Student: One histidine sits in a loop at the edge of this site, the only histidine in the whole target. The target is a helix-turn-helix DNA-binding domain protein from a tailed phage, and such domains commonly grip DNA. The binder is a small designed protein of 92 residues. Here are the two chains.
Target: MSTASATLGETMTQTREAAIYTAYKAAVKRRRGNDYHSPEVMAIVDVSEKLGISAILVMNIVKAREQKK
Starting binder: MRRISFDEYLEVSVEVLREVDFRARSEDEVHRLLIAKYREHFRRRGVDIDFGDPRYAIRKIARQFHRARRSDDEAILRDFAEMFARVLHDAQ

The predicted pose of the binder on its target:
């Protein structure tokens, strides 16, 4: 099960990261046009608070995803 | 006052975050200390910085830094310094 299990684990991790990135993009859209500065930074904080995960983890996922574009 | 570059905000943010011992302080104390430290550092650079508009954003980021500051991880410090610098620079 080592190879198949590792591949499934990578897929589940990538699915979780995609969901986090989707939540981030929604938070950015929600923050644009209000009186907050830096919607990207604040969206990271929003997602961290909503999902109960580290802001560092969110930021690293976002950086990786934005870099691949 | 003169326009402050992102790199200068980042340099000051790194200095500020290194000076604060968060382990014995509440989130409100950390927030107030960060504001005071920023004013102190920029005053030495000839700038009286205004935190009116970005104050709420700084408070929320400081809460996340306080929750994350359980180790002397330099990468964590620099990641948060970048977040603070971006907010301050964008609000300028």
């Amino acid at each position: 099960m080592s190879t198949a299990s590792a591949t499934l684990g990578e897929t589940m991790t990538q699915t979780r990261e995609a969901a986090i990135y989707t939540a981030y993009k929604a938070a950015v859209k929600r923050r644009r046009g209000n009186d907050y500065h830096s919607p990207e930074v604040m969206a990271i904080v929003d997602v961290s608070e909503k999902l109960g995960i580290s802001a560092i983890l969110v930021m690293n996922i976002v950086k990786a995803r934005e870099q691949k574009k | 006052m003169r326009r402050i570059s992102f790199d200068e905000y980042l340099e000051v943010s790194v200095e500020v975050l290194r000076e604060v011992d968060f382990r014995a302080r509440s989130e409100d104390e950390v927030h107030r200390l960060l504001i005071a430290k920023y004013r102190e550092h920029f005053r030495r650079r000839g700038v009286d910085i205004d935190f009116g508009d970005p104050r709420y954003a700084i408070r929320k980021i400081a809460r996340q830094f306080h929750r994350a500051r359980r180790s002397d991880d330099e990468a964590i410090l620099r990641d948060f310094a970048e977040m603070f610098a971006r907010v301050l620079h964008d609000a300028q």
What surrounds that histidine?

Tutor: It is the target's H37, next to S38 in the same loop. Beyond them, target helices offer a greasy patch, V41, M42, V45, I56 and M59, with acidic D46 and E49 and polar S48 close by. The binder covers this with its helices 3 and 4. The structures are models, and every effect on binding we discuss is a computed estimate, not a laboratory result. Whether any of these designs really binds is unknown.

Student: The first variant is D53A/D79I. What do the old residues do?

Tutor: D53, in a binder loop, only grazes the target's H37. D79, on helix 4, lies against I56 and M59 and forms a salt bridge with the target's K63. The pair is computed to be unfavorable, by a plain margin, so the starting design stays the reference. I79 keeps I56 and M59 but cannot pair with K63, since it has no charge. That may contribute, though A53 also loses its steady contact, and the two mutations aren't separated.

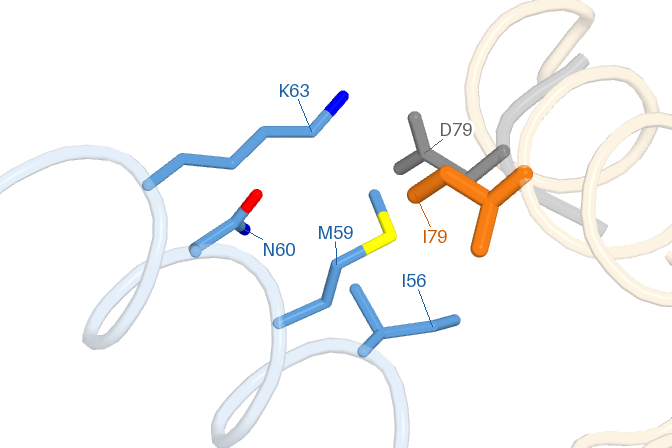
D79I, with the old side chain gray, the new one orange and the target's I56, M59, N60 and K63 blue. Only one of the repeated predictions is pictured each time, with dashes for its possible hydrogen bonds; the text follows the consensus of the predictions, so the two can differ.

Student: What about D53S alone, in that same loop beside H37?

Tutor: D53 makes only that light touch on H37. Predicted binding is improved, clearly, so S53 is carried forward into the best design so far. The new serine also just brushes H37, so the contacts don't explain the gain.

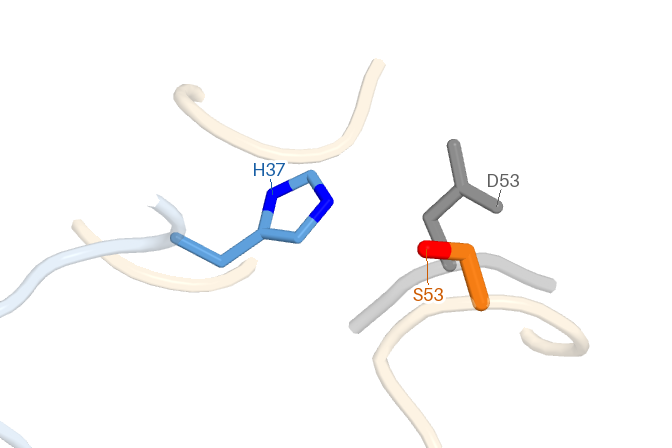
D53S beside the target's H37.

Student: Next is F80Q/A91R. Both residues are on helix 4, aren't they?

Tutor: Yes. F80 lies against the target's I56, while A91 lightly touches H37. Together the mutations are predicted to destabilize the complex strongly, and neither is kept. Q80 still reaches I56, and R91 now rests on H37. K60 gains a salt bridge with the target's D46, and D79 gains contact with I56 and N60. However, I61 leaves M42, Q64 leaves A55 and I76 leaves I56. Polar glutamine is probably a poorer partner for greasy I56, but the blame can't be divided.

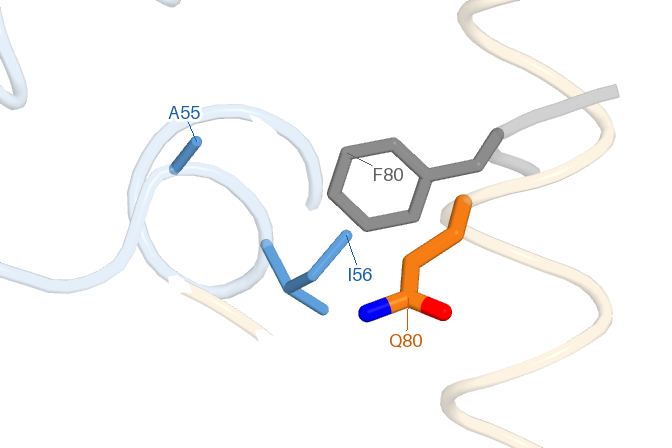
F80Q near the target's A55 and I56.

Student: Now helix 3. What does Q64 do, and what happens with Q64I?

Tutor: Q64 hydrogen-bonds to the target's S48 and rests against V45 and A55. Q64I is expected to hurt binding badly, so glutamine stays. I64 keeps V45 and A55 but loses the bond to S48, which a purely greasy side chain cannot make. That is a likely reason, although I61 also loses M42 and I76 loses I56. New contacts elsewhere, such as S53 bonding to H37, don't make up for it.

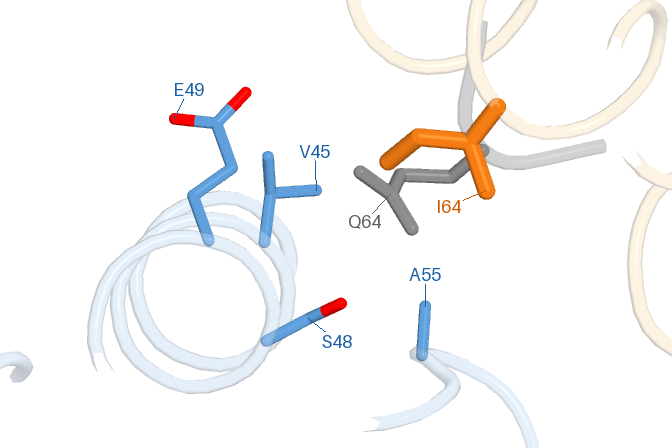
Q64I near the target's V45, S48, E49 and A55.

Student: Would Q64L behave differently, being greasy but differently shaped?

Tutor: The starting point is the same: Q64 bonded to S48 and resting on V45 and A55. The outcome is again a large predicted loss, and the variant is dropped. L64 touches V45 only. R63 and E82 gain salt bridges with the target's E49 and K63, yet K60 and I61 both leave M42. As with isoleucine, the missing polar group probably matters.

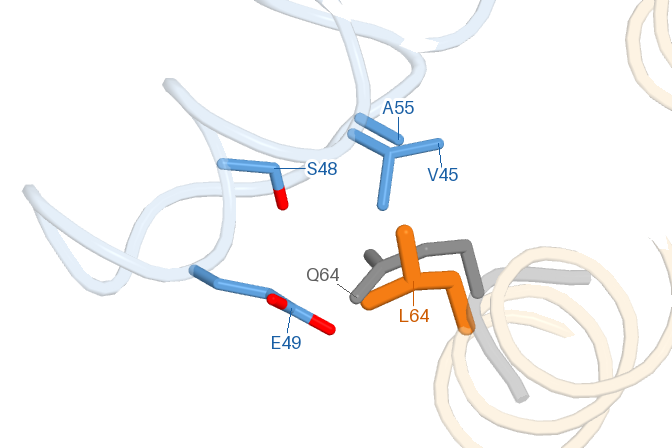
Q64L near the target's V45, S48, E49 and A55.

Student: The next variant is A68L/M83F. Where do those sit?

Tutor: A68, on helix 3, slightly touches the target's I56. M83, on helix 4, fills space against V41 and M59. Predicted binding is reduced sharply, so both original residues remain. The model can't place either new side chain reliably, so there are no new contacts to interpret. Both mutations add bulk, which may be hard to fit, but nothing here shows which one does the harm.

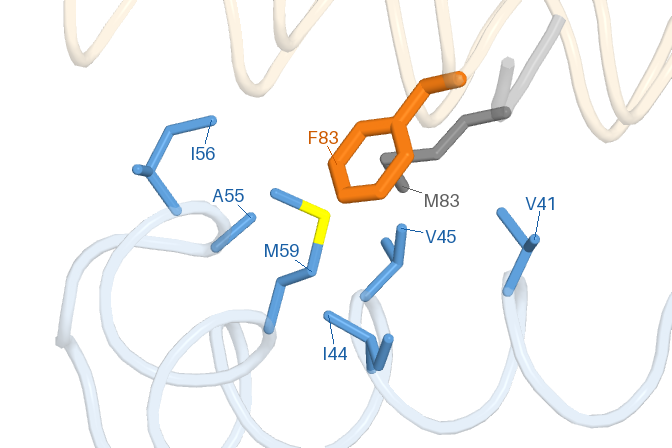
M83F near the target's V41, I44, V45, A55, I56 and M59.

Student: And R86F, further along helix 4?

Tutor: R86 rests on the target's V41, and its backbone hydrogen-bonds to S38. The mutation is computed to be very unfavorable, and R86 is retained. F86 has no dependable position in the model. A plausible reason is that a rigid aromatic ring replaces a long, flexible, charged chain, but the contacts can't confirm it.

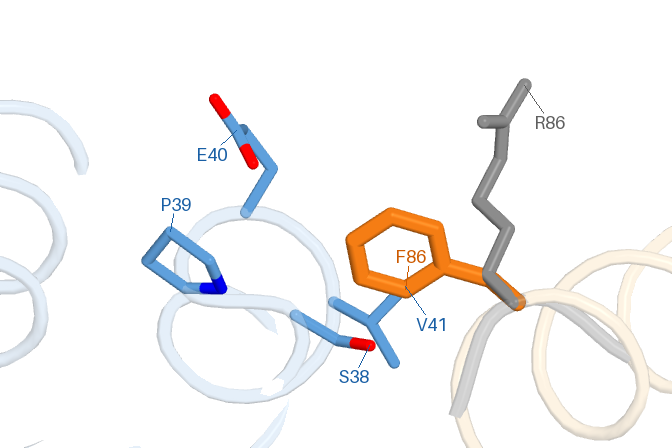
R86F laid onto the earlier design's pose, near the target's S38, P39, E40 and V41.

Student: Back to position 64. Q64T is polar, so does it keep the contact with S48?

Tutor: Q64 is the residue that bonds to S48 and leans on V45 and A55. Q64T is predicted to destabilize the complex by a large margin, leaving the best design so far as it was. T64 loses the S48 bond and only skims V45 and A55. Threonine is polar but shorter than glutamine, so reach is a likely problem. A new salt bridge from K60 to D46 doesn't rescue it.

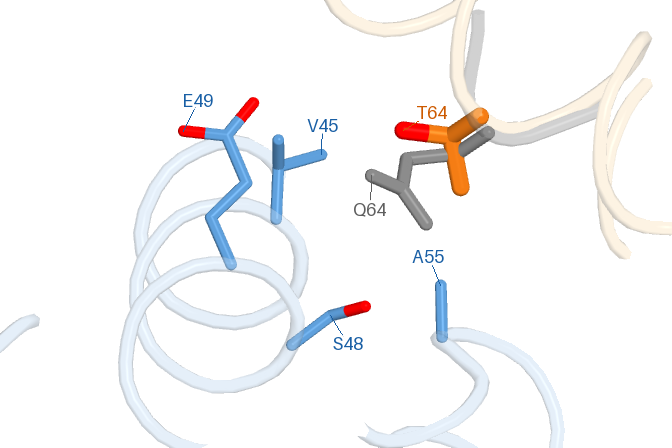
Q64T near the target's V45, S48, E49 and A55.

Student: Then Q64E/I76T. Glutamate is about as long as glutamine, and I76 is on helix 4.

Tutor: Q64 has its bond to S48 and its contacts with V45 and A55, while I76 rests against I56. Together the two mutations are expected to hurt severely, and neither is adopted. E64 keeps the S48 bond and A55, but its negative charge now lies close to the target's E49, a probable source of repulsion. T76 still touches I56, though I61 leaves M42. The share due to each mutation is unknown.

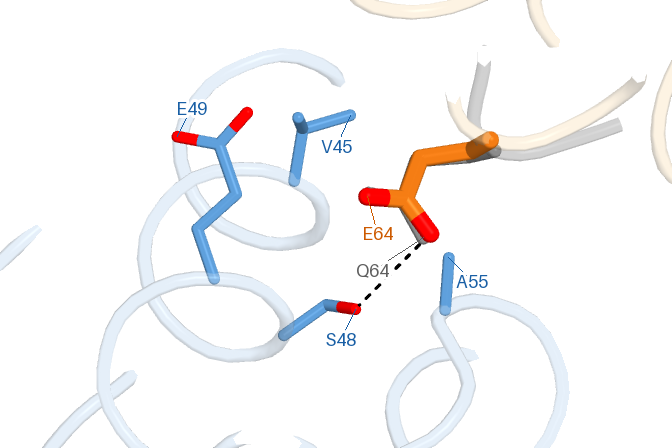
Q64E near the target's V45, S48, E49 and A55.

Student: What about D90E, near the end of helix 4? The charge is unchanged.

Tutor: The side chain of D90 hydrogen-bonds to S38 of the target, both to its side chain and to its backbone. Predicted binding is reduced, plainly but not drastically, and D90 stays. E90 keeps both bonds and even rests against S38, so the listed contacts don't explain the loss. The extra length may fit less well, but that is only a guess.

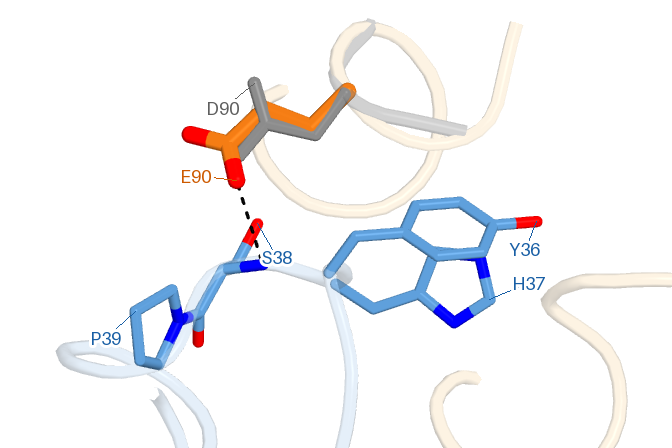
D90E near the target's Y36, H37, S38 and P39.

Student: F80V tests position 80 by itself. Is a smaller greasy residue enough?

Tutor: F80 covers the target's I56. The swap to valine is computed to be unfavorable, a plain loss, so phenylalanine is kept. V80 hardly reaches I56. Valine is much smaller than phenylalanine, so lost greasy coverage is the likely reason.

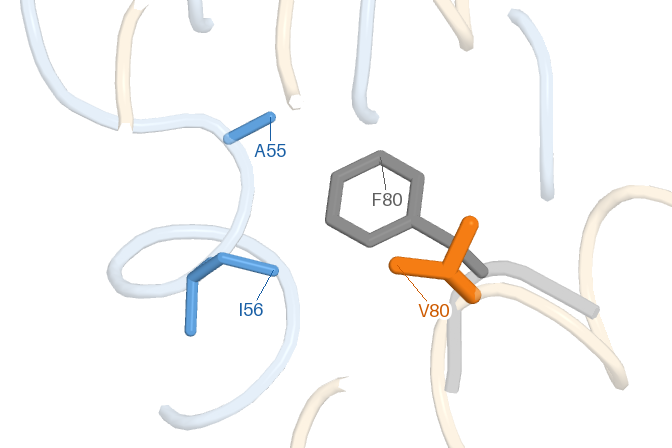
F80V near the target's A55 and I56.

Student: How does I61F do, on helix 3?

Tutor: I61 nestles against the target's V41 and M42. Changing it to phenylalanine is predicted to destabilize the complex heavily, and I61 remains. The model finds no settled place for F61, so any new contacts are uncertain. The larger ring may simply be too big here.

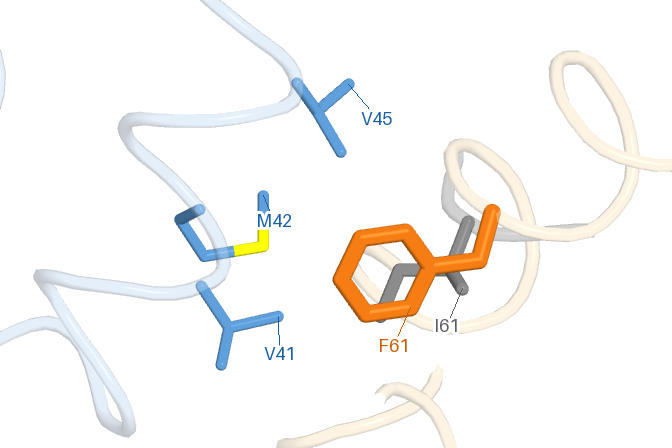
I61F near the target's V41, M42 and V45.

Student: S53A/Q64M removes the serine kept earlier and tries another greasy residue at 64.

Tutor: S53 grazes H37; Q64 bonds to S48 and touches V45 and A55. The combination is expected to hurt a great deal, so S53 and Q64 both stay. Neither new side chain is placed with confidence. Methionine, like isoleucine and leucine, lacks glutamine's polar end, which may matter, but the change at 53 clouds the comparison.

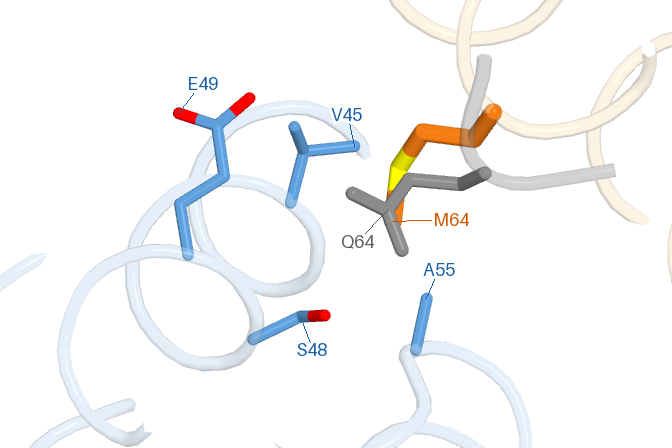
Q64M near the target's V45, S48, E49 and A55.

Student: Next, F80Y/R86H. Tyrosine keeps the ring at 80, and histidine is smaller than phenylalanine at 86.

Tutor: F80 covers I56, and R86 rests on V41 with its backbone bonded to S38. Predicted binding is reduced strongly, and the best design so far is unchanged. Y80 still covers I56 and H86 still touches V41, but the backbone bond to S38 is gone. I61 also leaves M42, and D79 loses K63, even as K60 pairs with D46. The lost S38 bond may contribute; the mutations can't be judged separately.

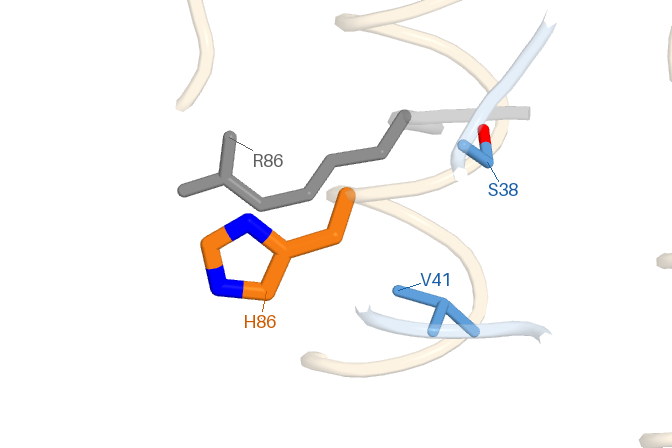
R86H near the target's S38 and V41.

Student: V87I adds just one carbon on helix 4. Does that fill the site better?

Tutor: V87 rests on V41, and its backbone hydrogen-bonds to S38. The mutation is computed to be unfavorable by a plain margin, so valine stays. I87 touches more, namely S38, V41 and M42, but the backbone bond disappears and I61 loses M42. The added bulk may be displacing its neighbor, so more contact isn't automatically better.

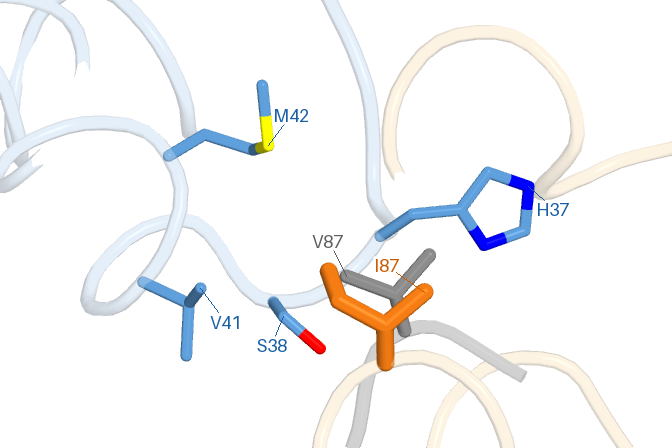
V87I near the target's H37, S38, V41 and M42.

Student: And I76R/R86Y, both on helix 4?

Tutor: I76 rests on I56; R86 touches V41 and has its backbone bond to S38. The pair is predicted to destabilize the complex by a wide margin, and neither is carried forward. Neither new side chain has a trustworthy position. A charged arginine is an unlikely match for greasy I56, but R86Y changes at the same time, so the cause stays open.

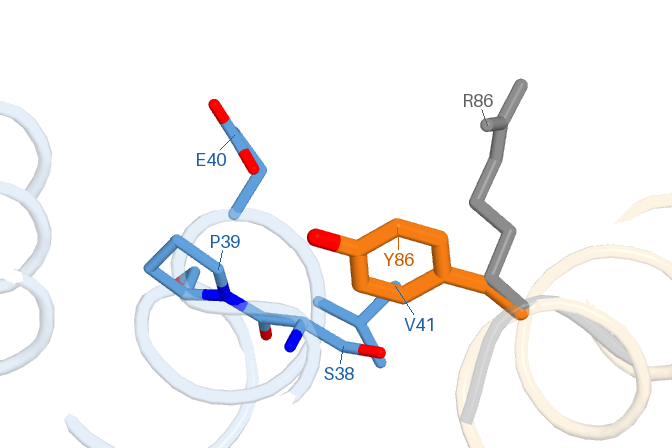
R86Y laid onto the earlier design's pose, near the target's S38, P39, E40 and V41.

Student: Now A68E/E82A. One mutation adds a negative charge on helix 3, the other removes one on helix 4.

Tutor: A68 slightly touches I56, and E82 has no steady contact with the target. Together they are expected to help, by a clear margin, and both are carried forward. The side chain of E68 hydrogen-bonds to S54 and to the backbone of A55, and rests on both residues. A82 touches nothing steadily. K60 and R63 gain salt bridges with the target's D46 and E49, while D79 loses K63 and I76 loses I56. E68's new polar contacts are a likely contributor, but E82A isn't tested alone.

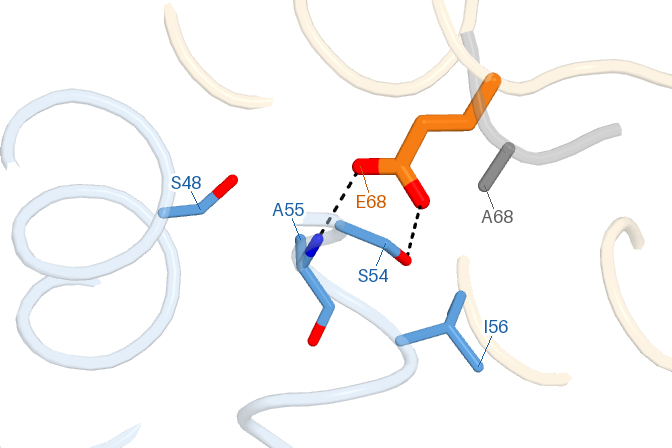
A68E near the target's S48, S54, A55 and I56.

Student: So which design ends up ahead?

Tutor: This one, with D53S, A68E and E82A. Its predicted binding is far better than the starting design's.
Final binder: MRRISFDEYLEVSVEVLREVDFRARSEDEVHRLLIAKYREHFRRRGVDIDFGSPRYAIRKIARQFHRERRSDDEAILRDFAAMFARVLHDAQ

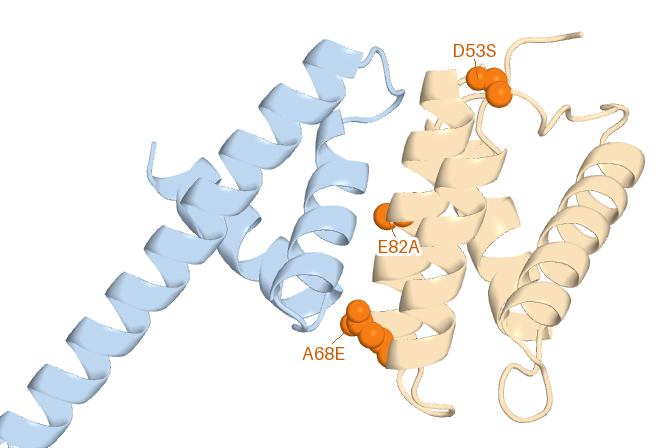
The whole final complex, with the target pale blue, the binder pale orange and the side chains that differ from the start as orange spheres.

Student: What does this target seem to want from a binder?

Tutor: On helix 3, the predictions favor glutamine at 64: long, polar and uncharged. Greasy or shorter replacements do badly, as does glutamate, though that was tested alongside I76T. Isoleucine suits 61, against V41 and M42, while phenylalanine does not. Basic K60 and R63 can pair with acidic D46 and E49, although K60 also lies near the target's basic R31. At 68, glutamate can reach S54 and A55, with its credit shared with E82A.

On helix 4, a large greasy ring at 80 suits I56; valine falls short, while glutamine and tyrosine were tried only in pairs. Valine at 87 and aspartate at 90 are favored over their longer relatives. Arginine at 86 outperforms phenylalanine, and the variants carrying histidine or tyrosine there also fail, but with partners. M83 and I76 cover greasy surface, yet no variant isolates them. In the loop by H37, serine at 53 is favored over aspartate, for reasons the contacts don't reveal.

What to avoid, as far as the predictions go, is extra bulk at 61 and 87, loss of the polar reach to S48, and negative charge beside E49.